# A nanobody interface on a TfoX/Sxy family protein

The target is a TfoX/Sxy family protein from Pseudomonadota, possibly a single domain of it. The site lies near its N-terminus, where an acidic helix turns into a strand, and the binder is a nanobody (VHH) of 118 residues. All structures and binding effects described here come from prediction, and none from laboratory measurement.

Target sequence: MSPSAEYVEYVLELLEPIGLLRTSRFFGGVGLYFNSIQFSMMMGNSLYFVVDETTRGKYEQAGMRPFSYMTKKRRIFVRKYFELPEDILTDSEQLRLWASEAIHVAGKTKKHNT

Starting nanobody: QVQLVESGGGLVQAGGSLRLSCVVSGSNFYKYVPGWYRQAPGKQRELVAAITRRGIIEYVDSVKGRFTISKDNAKKTVYLQMNSLKPEDTADYFCNLRDFVNSEEQVWGQGTQVTVSS

This is the structural model for those sequences.
């Protein structure tokens, strides 16, 4: 489910203090990249950050859920991507900290292919 | 439609300086993230410098401290001041405008050659 251009622009302006960001199409949504590391995505009107077993808890404590989609038979949960809490998105200092964490986590799982 | 015209390239001795200019024609200059890229013969095109809409600047490590990107919104012009030039900086230099929302959408200039002799 594609985010609107207005939503993408809104998110990118909030995240710009992190540095040079890039976007690309990603499974019917938009992926967000820093230094060629995809740390985030937008699906519909929601923003998701990459998590791992050490960072997921604070998203869950904030009541956030993983990205999910329906198949013919059941709902599939993608536990690598959790929705970002709205109060984090609108707090510039917290947003920078959570984004930096997501970039770090995403970078740990991405290895050099050479 | 948007078009880019680079200028300011040329031949310079090592240690010298050049100032590249990229004049943007058309509307919506403000919607782009401008940057400079370079390509030496037989090599891949690489980012040299980019400046975001809020003015955050990124440089490739090899030019930090020597090159300065800037822009003039009123003149719709992007600059690259290149100081302490080295033979390794020899390349074709391209101005680029990357759409802020859709990074796959970009506009390229024709390029301007910079040759640094030892």
């Amino acid at each position: 489910m594609s985010p609107s251009a207005e939503y993408v622009e809104y998110v990118l302006e909030l995240l710009e203090p992190i540095g040079l960001l890039r976007t690309s199409r990603f499974f019917g949504g938009v992926g967000l990249y820093f230094n060629s590391i995809q740390f985030s995505m937008m699906m519909g009107n929601s923003l998701y950050f990459v998590v791992d077993e050490t960072t997921r808890g604070k998203y869950e404590q904030a009541g956030m859920r993983p990205f999910s989609y329906m198949t013919k038979k059941r709902r599939i949960f993608v536990r690598k991507y959790f929705e970002l809490p709205e109060d984090i998105l609108t707090d510039s200092e917290q947003l920078r900290l959570w984004a930096s964490e997501a970039i770090h986590v995403a970078g740990k799982t991405k290895k050099h292919n050479t | 439609q948007v078009q880019l015209v680079e200028s300011g390239g040329g031949l310079v001795q090592a240690g010298g300086s050049l100032r590249l200019s990229c004049v943007v024609s058309g509307s919506n200059f403000y919607k782009y993230v401008p940057g400079w890229y370079r390509q030496a013969p037989g090599k891949q095109r690489e980012l040299v410098a980019a400046i975001t809409r809020r003015g955050i600047i990124e440089y490739v490590d090899s030019v930090k401290g020597r090159f300065t990107i800037s822009k003039d919104n009123a003149k719709k012009t992007v600059y690259l001041q290149m100081n302490s030039l080295k033979p390794e900086d020899t390349a074709d230099y391209f101005c680029n405008l990357r759409d802020f929302v859709n990074s796959e959408e970009q506009v390229w200039g024709q390029g301007t050659q910079v040759t640094v002799s030892s």

Numbering is sequential along each chain and follows no antibody scheme. The target helix presents A5, V8, E9, L12, E13 and E16, and G19 leads into the strand running from L20 to R25. At the outset, the binder's CDR2 sits mainly against E16, while its CDR3 spans helix and strand. Each candidate is compared with the parent, the best design up to that point.

## The acidic helix and the CDR1 flank

The first candidate, R to G at position 53, is predicted to bind much worse. In the parent, this CDR2 arginine forms salt bridges with target E9 and E13, and its backbone hydrogen-bonds to E16. Glycine removes the charge and loosens the loop, and the model no longer places the binder reliably. The acidic helix probably needs a positive partner here, and R53 stays.

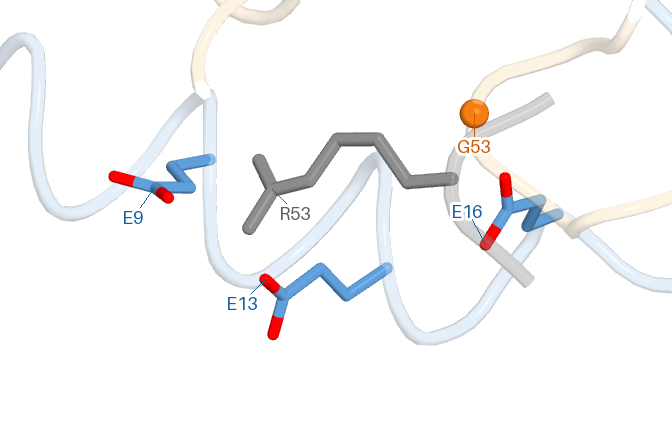
R to G at position 53, overlaid on the parent's pose near target E9, E13 and E16, with the old side chain gray, the new residue orange and the target's residues blue. Only one of the repeated predictions is pictured each time, with dashes for its possible hydrogen bonds; some don't hold up in repeat predictions, and the text doesn't count them.

With Y to E at position 30, the nanobody is predicted to bind better. Neither residue makes a lasting contact with the target from this CDR1 position, so the contacts do not explain the gain. E30 is carried forward in the new parent.

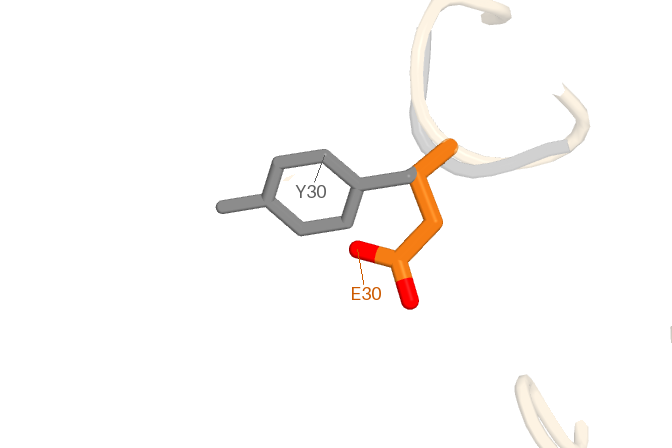
Y to E at position 30, with no target residue near enough to be drawn.

## The target strand

Changing S to G at position 103 gives a candidate predicted to bind worse. This CDR3 serine rests against target R22 and T23 and hydrogen-bonds to both the side chain and backbone of T23. Glycine keeps only the bond made by its own backbone, and new packing of binder E104 on target R25 does not compensate. The serine side chain appears to help fasten the loop, and it is retained.

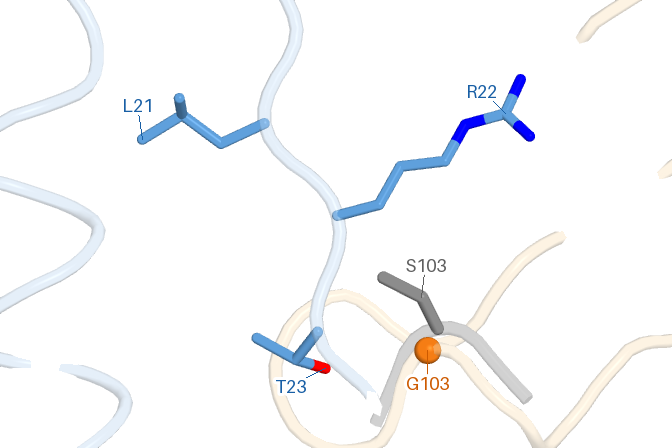
S to G at position 103, beside target L21, R22 and T23.

The next candidate, E to K at position 58, is predicted to bind far worse. The parent's glutamate lies against target L20 at the edge of CDR2, whereas the lysine variant has no dependable docked structure. Reversing the charge may be unfavorable near a strand that carries arginines, although the L20 contact alone cannot establish this.

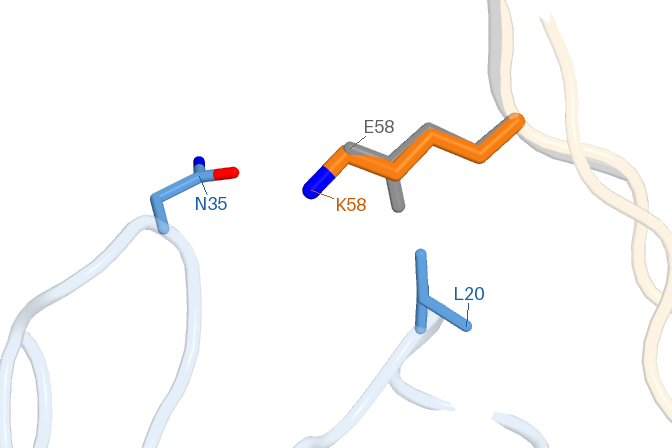
E to K at position 58, overlaid on the parent's pose near target L20 and N35.

For S to Q at position 103, the prediction is much worse binding. Glutamine still touches target R22 and bonds to the backbone of T23, but loses serine's other contacts with T23. Binder V101 also loses its backbone bond to T23, and E104 its bond to target S24, while R54 gains a salt bridge with target E13. The longer side chain seems to disturb the fit of CDR3 along the strand, so the parent is unchanged.

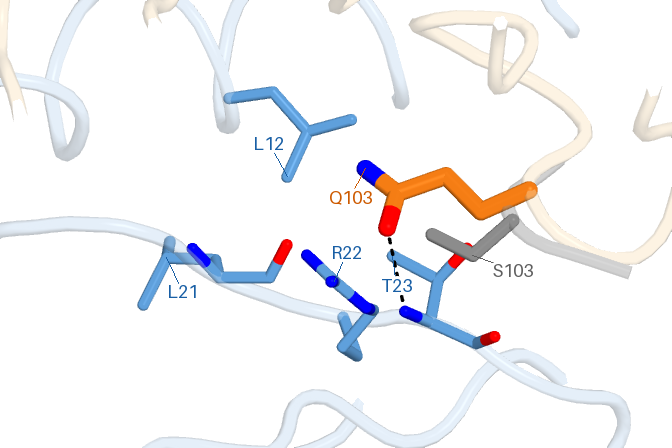
S to Q at position 103, with target L12, L21, R22 and T23.

## CDR2 and CDR3 across helix and strand

Combining I to D at position 56 with F to D at position 100 is predicted to make binding far worse. Binder I56 packs against target E16, and F100 covers E9, L12 and E13. With the aspartates, no convincing complex emerges. Both substitutions trade nonpolar surface for negative charge beside an acidic helix, so repulsion is plausible, but their effects cannot be separated.

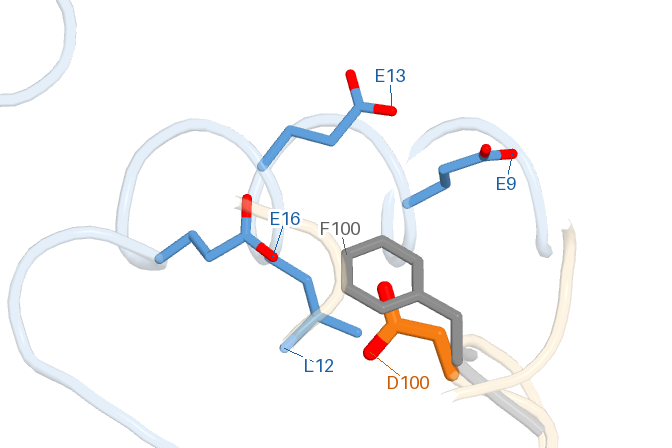
F to D at position 100, overlaid on the parent's pose near target E9, L12, E13 and E16.

A candidate with R to I at position 98 and S to D at position 103 is also predicted to bind much worse. Binder R98 lies against target R22 despite their like charges. Removing that repulsion and placing an acid nearby might seem attractive, yet the binder's position becomes uncertain. Aspartate may fit poorly where serine meets T23, or the branched isoleucine may not suit CDR3.

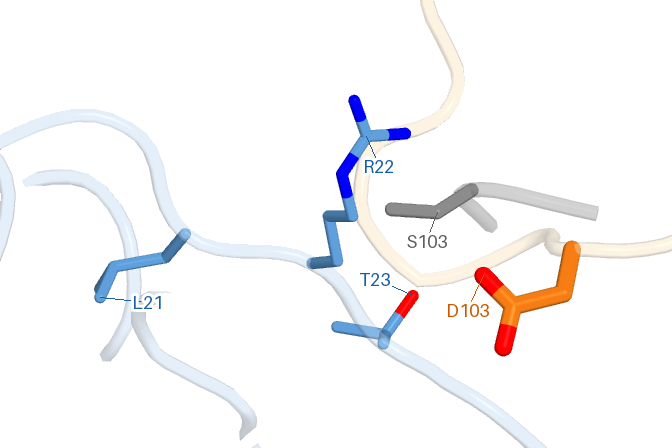
S to D at position 103, overlaid on the parent's pose near target L21, R22 and T23.

Much worse binding is predicted for R to L at position 53 together with R to L at position 98. Leucine can form neither of R53's salt bridges to target E9 and E13, and it replaces R98's contact with R22 with a purely nonpolar group. The model settles on no clear arrangement. Losing R53 could be enough, as the glycine candidate suggests, so little is learned about position 98.

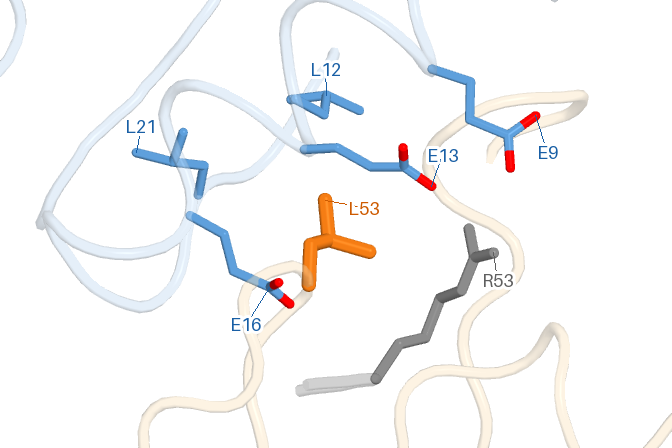
R to L at position 53, overlaid on the parent's pose near target E9, L12, E13, E16 and L21.

The pairing of T to I at position 52 and S to P at position 103 is predicted to bind far worse. In the parent, the binder's T52 hydrogen-bonds to target E16 and its S103 to T23. The variant lacks both hydroxyls and cannot be placed with confidence. Proline also has no backbone NH and restricts the loop, which could matter against the strand, though isoleucine may contribute.

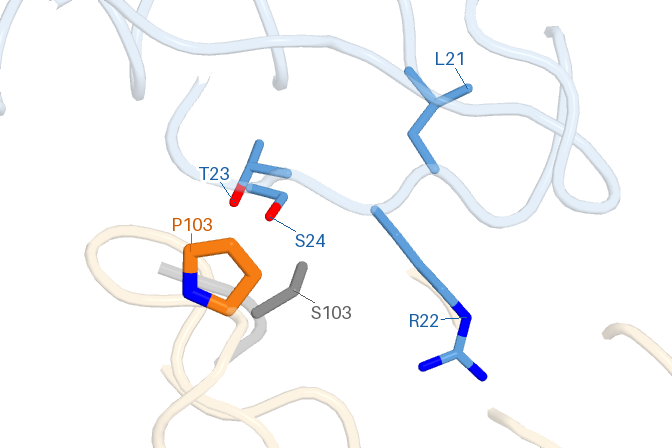
S to P at position 103, overlaid on the parent's pose near target L21, R22, T23 and S24.

With T to R at position 52 and R to K at position 53, predicted binding is again much worse. CDR2 becomes more positive opposite target E9, E13 and E16, but no reliable complex results. Charge alone is apparently insufficient: arginine may crowd the space where T52 meets E16, and lysine may lack the reach and bonding geometry of R53.

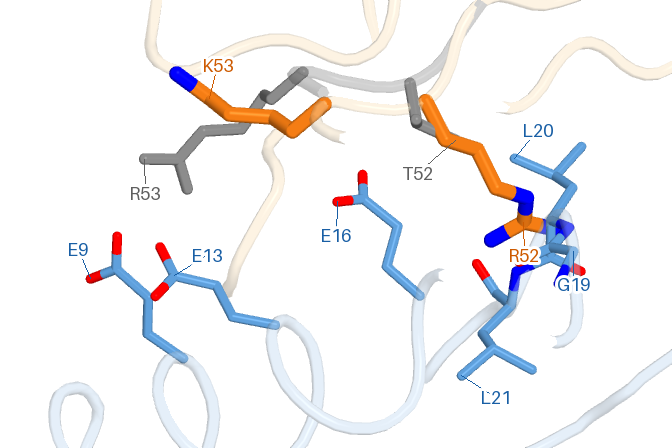
T to R at position 52 and R to K at position 53, overlaid on the parent's pose near target E9, E13, E16, G19, L20 and L21.

Substituting R to P at position 54 and R to Y at position 98 yields a candidate predicted to bind far worse. The parent's R54 packs and forms a salt bridge with target E16, while R98 touches R22. The new binder's placement is unresolved. Proline might distort the CDR2 turn, or tyrosine might crowd the strand. None of these paired substitutions is carried forward.

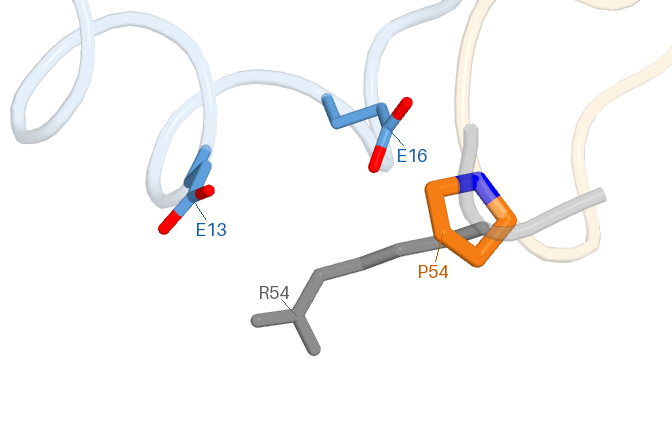
R to P at position 54, overlaid on the parent's pose near target E13 and E16.

## Target E16 and the CDR3 contacts

The candidate carrying I to H at position 56 and V to L at position 101 is predicted to bind much worse. Histidine adds hydrogen bonds to target E16, but binder T52 loses its hold on that residue and R53 loses its salt bridge with E13. Valine packs against target A5, V8 and E9, whereas leucine reaches only V8, keeping the backbone bond to T23. CDR3 even gains backbone bonds to T23, but these apparently cannot make up for the poorer fit on the helix.

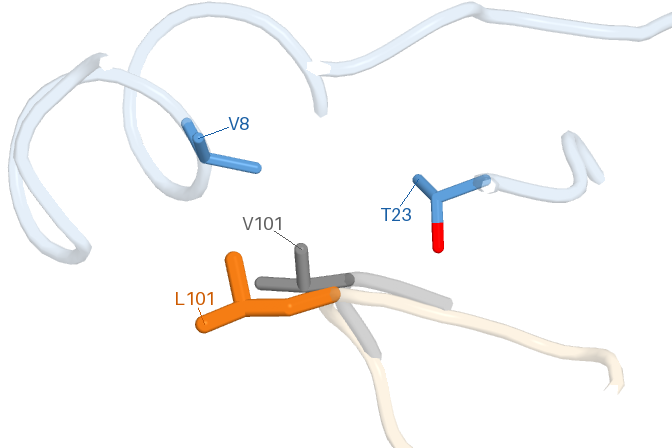
V to L at position 101 near target V8 and T23, with the parent overlaid on the candidate's pose.

For I to V at position 56 with S to N at position 103, the model predicts far worse binding. Valine still touches target E16 and adds G19. Asparagine preserves most of serine's contacts, but loses the hydrogen bond to the side chain of target T23. That loss echoes the glycine and glutamine candidates, although such modest contact changes do not fully explain so large a decline.

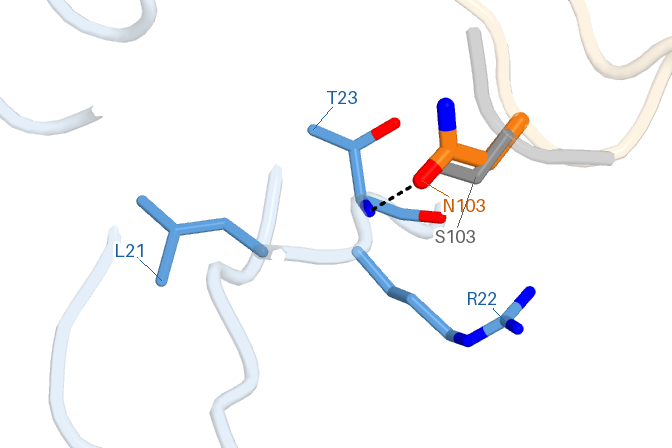
S to N at position 103, beside target L21, R22 and T23.

Next, R to I at position 53 and R to K at position 98 are together predicted to bind much worse. Lysine preserves the charge beside target R22, but isoleucine cannot pair with E9 or E13, and the docking becomes unreliable. This is consistent with a need for arginine at 53, without showing whether lysine is tolerated at 98.

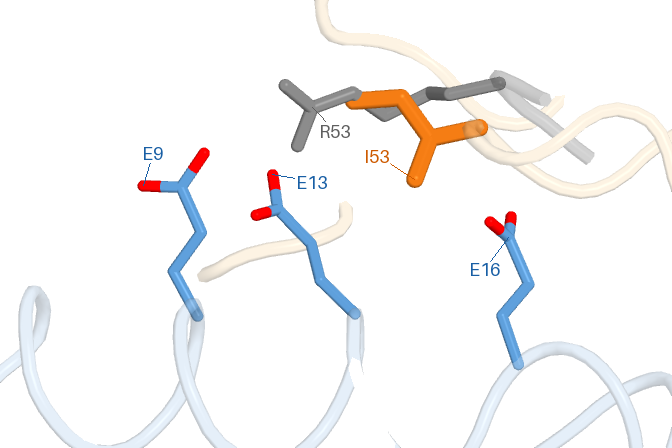
R to I at position 53, overlaid on the parent's pose near target E9, E13 and E16.

The combination of T to G at position 52 and F to Y at position 100 is predicted to bind better. Tyrosine keeps the ring against target E9, L12 and E13 and adds hydrogen bonds to the backbone of L12 and E13. Glycine gives up threonine's bond and only grazes target E16 and L20, while binder I56 now packs on L20. Binder R54 loses its salt bridge with E16, and E104 a bond to the backbone of target R25. The new hydroxyl, the room freed in CDR2, or both may account for the gain. G52 and Y100 join E30 in the new parent.

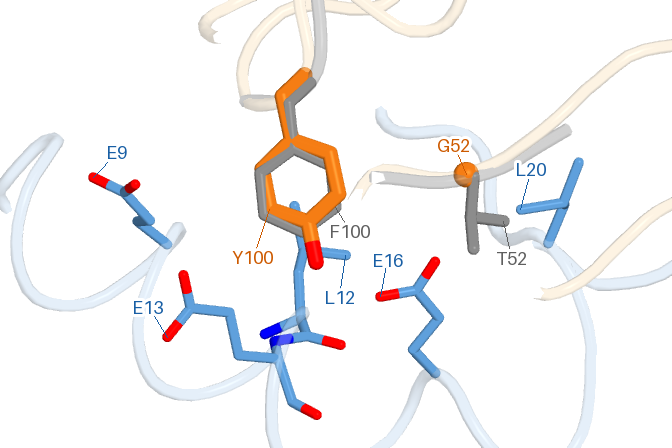
T to G at position 52 and F to Y at position 100, with target E9, L12, E13, E16 and L20.

## Along the strand and around the helix end

Introducing R to W at position 98 and E to Y at position 104 leads to much worse predicted binding. Where arginine touches target R22, tryptophan spreads over L12, L21, R22 and T23. Tyrosine exchanges glutamate's packing on target S24 for V8 and V30, with backbone bonds to the strand. The whole binder shifts: its framework residues R45 and L47 meet the target, while I56 leaves G19 and L20 and R53 loses its backbone bond to E16. The large rings seem to win contacts at the cost of displacing CDR2.

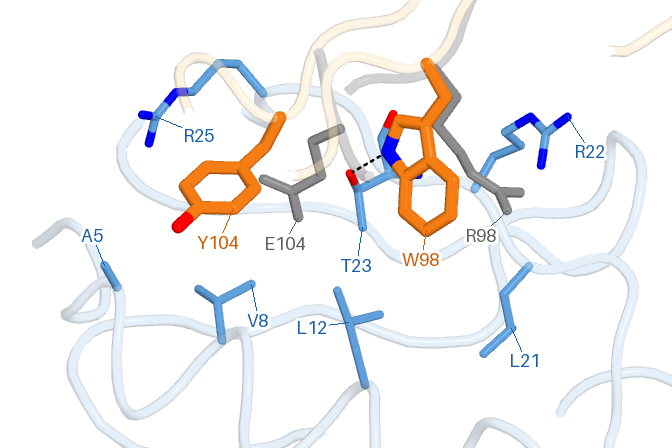
R to W at position 98 and E to Y at position 104 near target A5, V8, L12, L21, R22, T23 and R25, with the parent overlaid on the candidate's pose.

A candidate with E to Y at position 58 and V to L at position 101 is predicted to bind far worse. Binder E58 only brushes target L20 and N35 in this parent, while V101 fits against V8 and E9 and bonds to T23 through its backbone. The variant has no well-defined placement. Leucine may again suit the helix poorly, but the lost acid could matter too, and the parent stands.

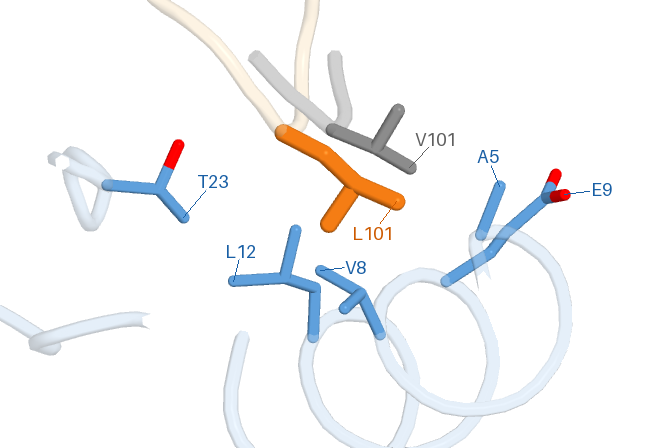
V to L at position 101, overlaid on the parent's pose near target A5, V8, E9, L12 and T23.

With R to F at position 54 and I to N at position 56, the prediction is better binding. Phenylalanine replaces a salt bridge to target E13 with packing across E13 and E16. Asparagine keeps isoleucine's contacts with G19 and L20 and hydrogen-bonds to the side chain and backbone of E16. Binder R53 loses its links to E13 and E16, and Y100 its bond to the backbone of E13. A ring over the glutamates' carbon chains and a small neutral amide at the helix end plausibly outweigh those losses. Both pass into the new parent, with neither credited alone.

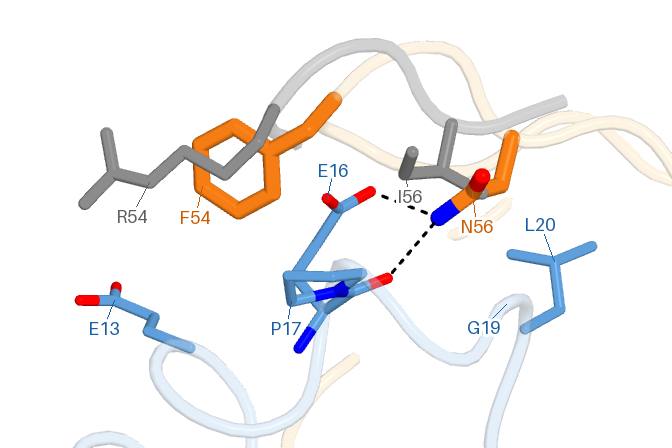
R to F at position 54 and I to N at position 56, with target E13, E16, P17, G19 and L20.

The candidate with E to Y at position 58 and R to Q at position 98 is predicted to bind much worse. In this parent, E58 forms a salt bridge with target R22, and R98 packs on R22 and bonds to the backbone of L21. Glutamine instead hydrogen-bonds to R22. Tyrosine takes over the contacts of binder N56 with target G19, L20 and the backbone of E16. Other binder residues gain contacts with E16 and L20, but the lost salt bridge and displaced asparagine probably cost more. Neither substitution is kept.

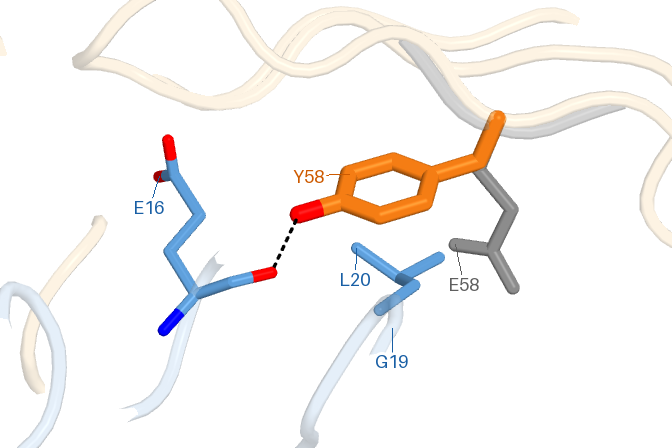
E to Y at position 58 near target E16, G19 and L20, with the parent overlaid on the candidate's pose.

## The assembled interface

The best design carries E30, G52, F54, N56 and Y100. It is predicted to bind far better than the starting nanobody, and its interface is modelled with confidence.

Final nanobody: QVQLVESGGGLVQAGGSLRLSCVVSGSNFEKYVPGWYRQAPGKQRELVAAIGRFGNIEYVDSVKGRFTISKDNAKKTVYLQMNSLKPEDTADYFCNLRDYVNSEEQVWGQGTQVTVSS

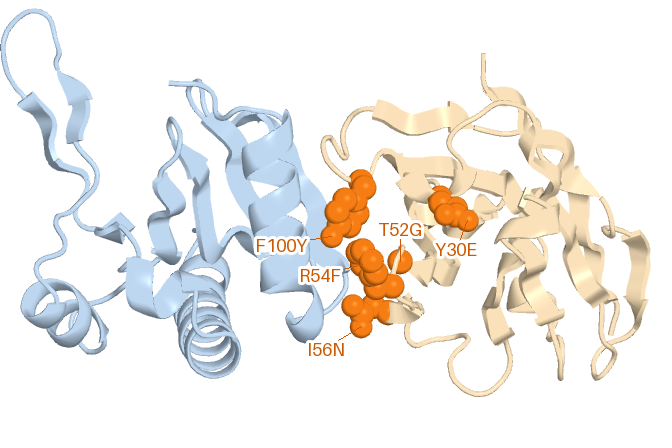
The final complex, with the target pale blue, the binder pale orange and the side chains that differ from the start as orange spheres.

Against the helix, the predictions favor arginine at binder position 53, paired with target E9, and aromatic rings at 54 and 100 lying over E9, L12, E13 and E16. Tyrosine at 100 also reaches the backbone of L12, and compact valine at 101 fits A5, V8 and E9. At the helix end, they favor glycine at 52 and asparagine at 56 bonding to E16, though each arrived with a partner substitution. Glutamate at 30 is favored for reasons the contacts do not reveal.

Along the strand, the predictions favor serine at binder position 103, whose small hydroxyl side chain bonds to target T23, and glutamate at 58 opposite R22. Glutamate at 104 maintains contacts with S24 and R25. Arginine at 98 persists despite the like charge of R22, although its replacements appear only in pairs.

The predictions argue against removing R53, reversing the charge at 58, or replacing S103 with anything tried here. Less directly, they disfavor acids facing the helix, prolines at 54 and 103, and bulkier residues at 58, 98, 101 and 104. Additional contacts appear to help only while CDR2 remains seated on the helix end and CDR3 on the strand.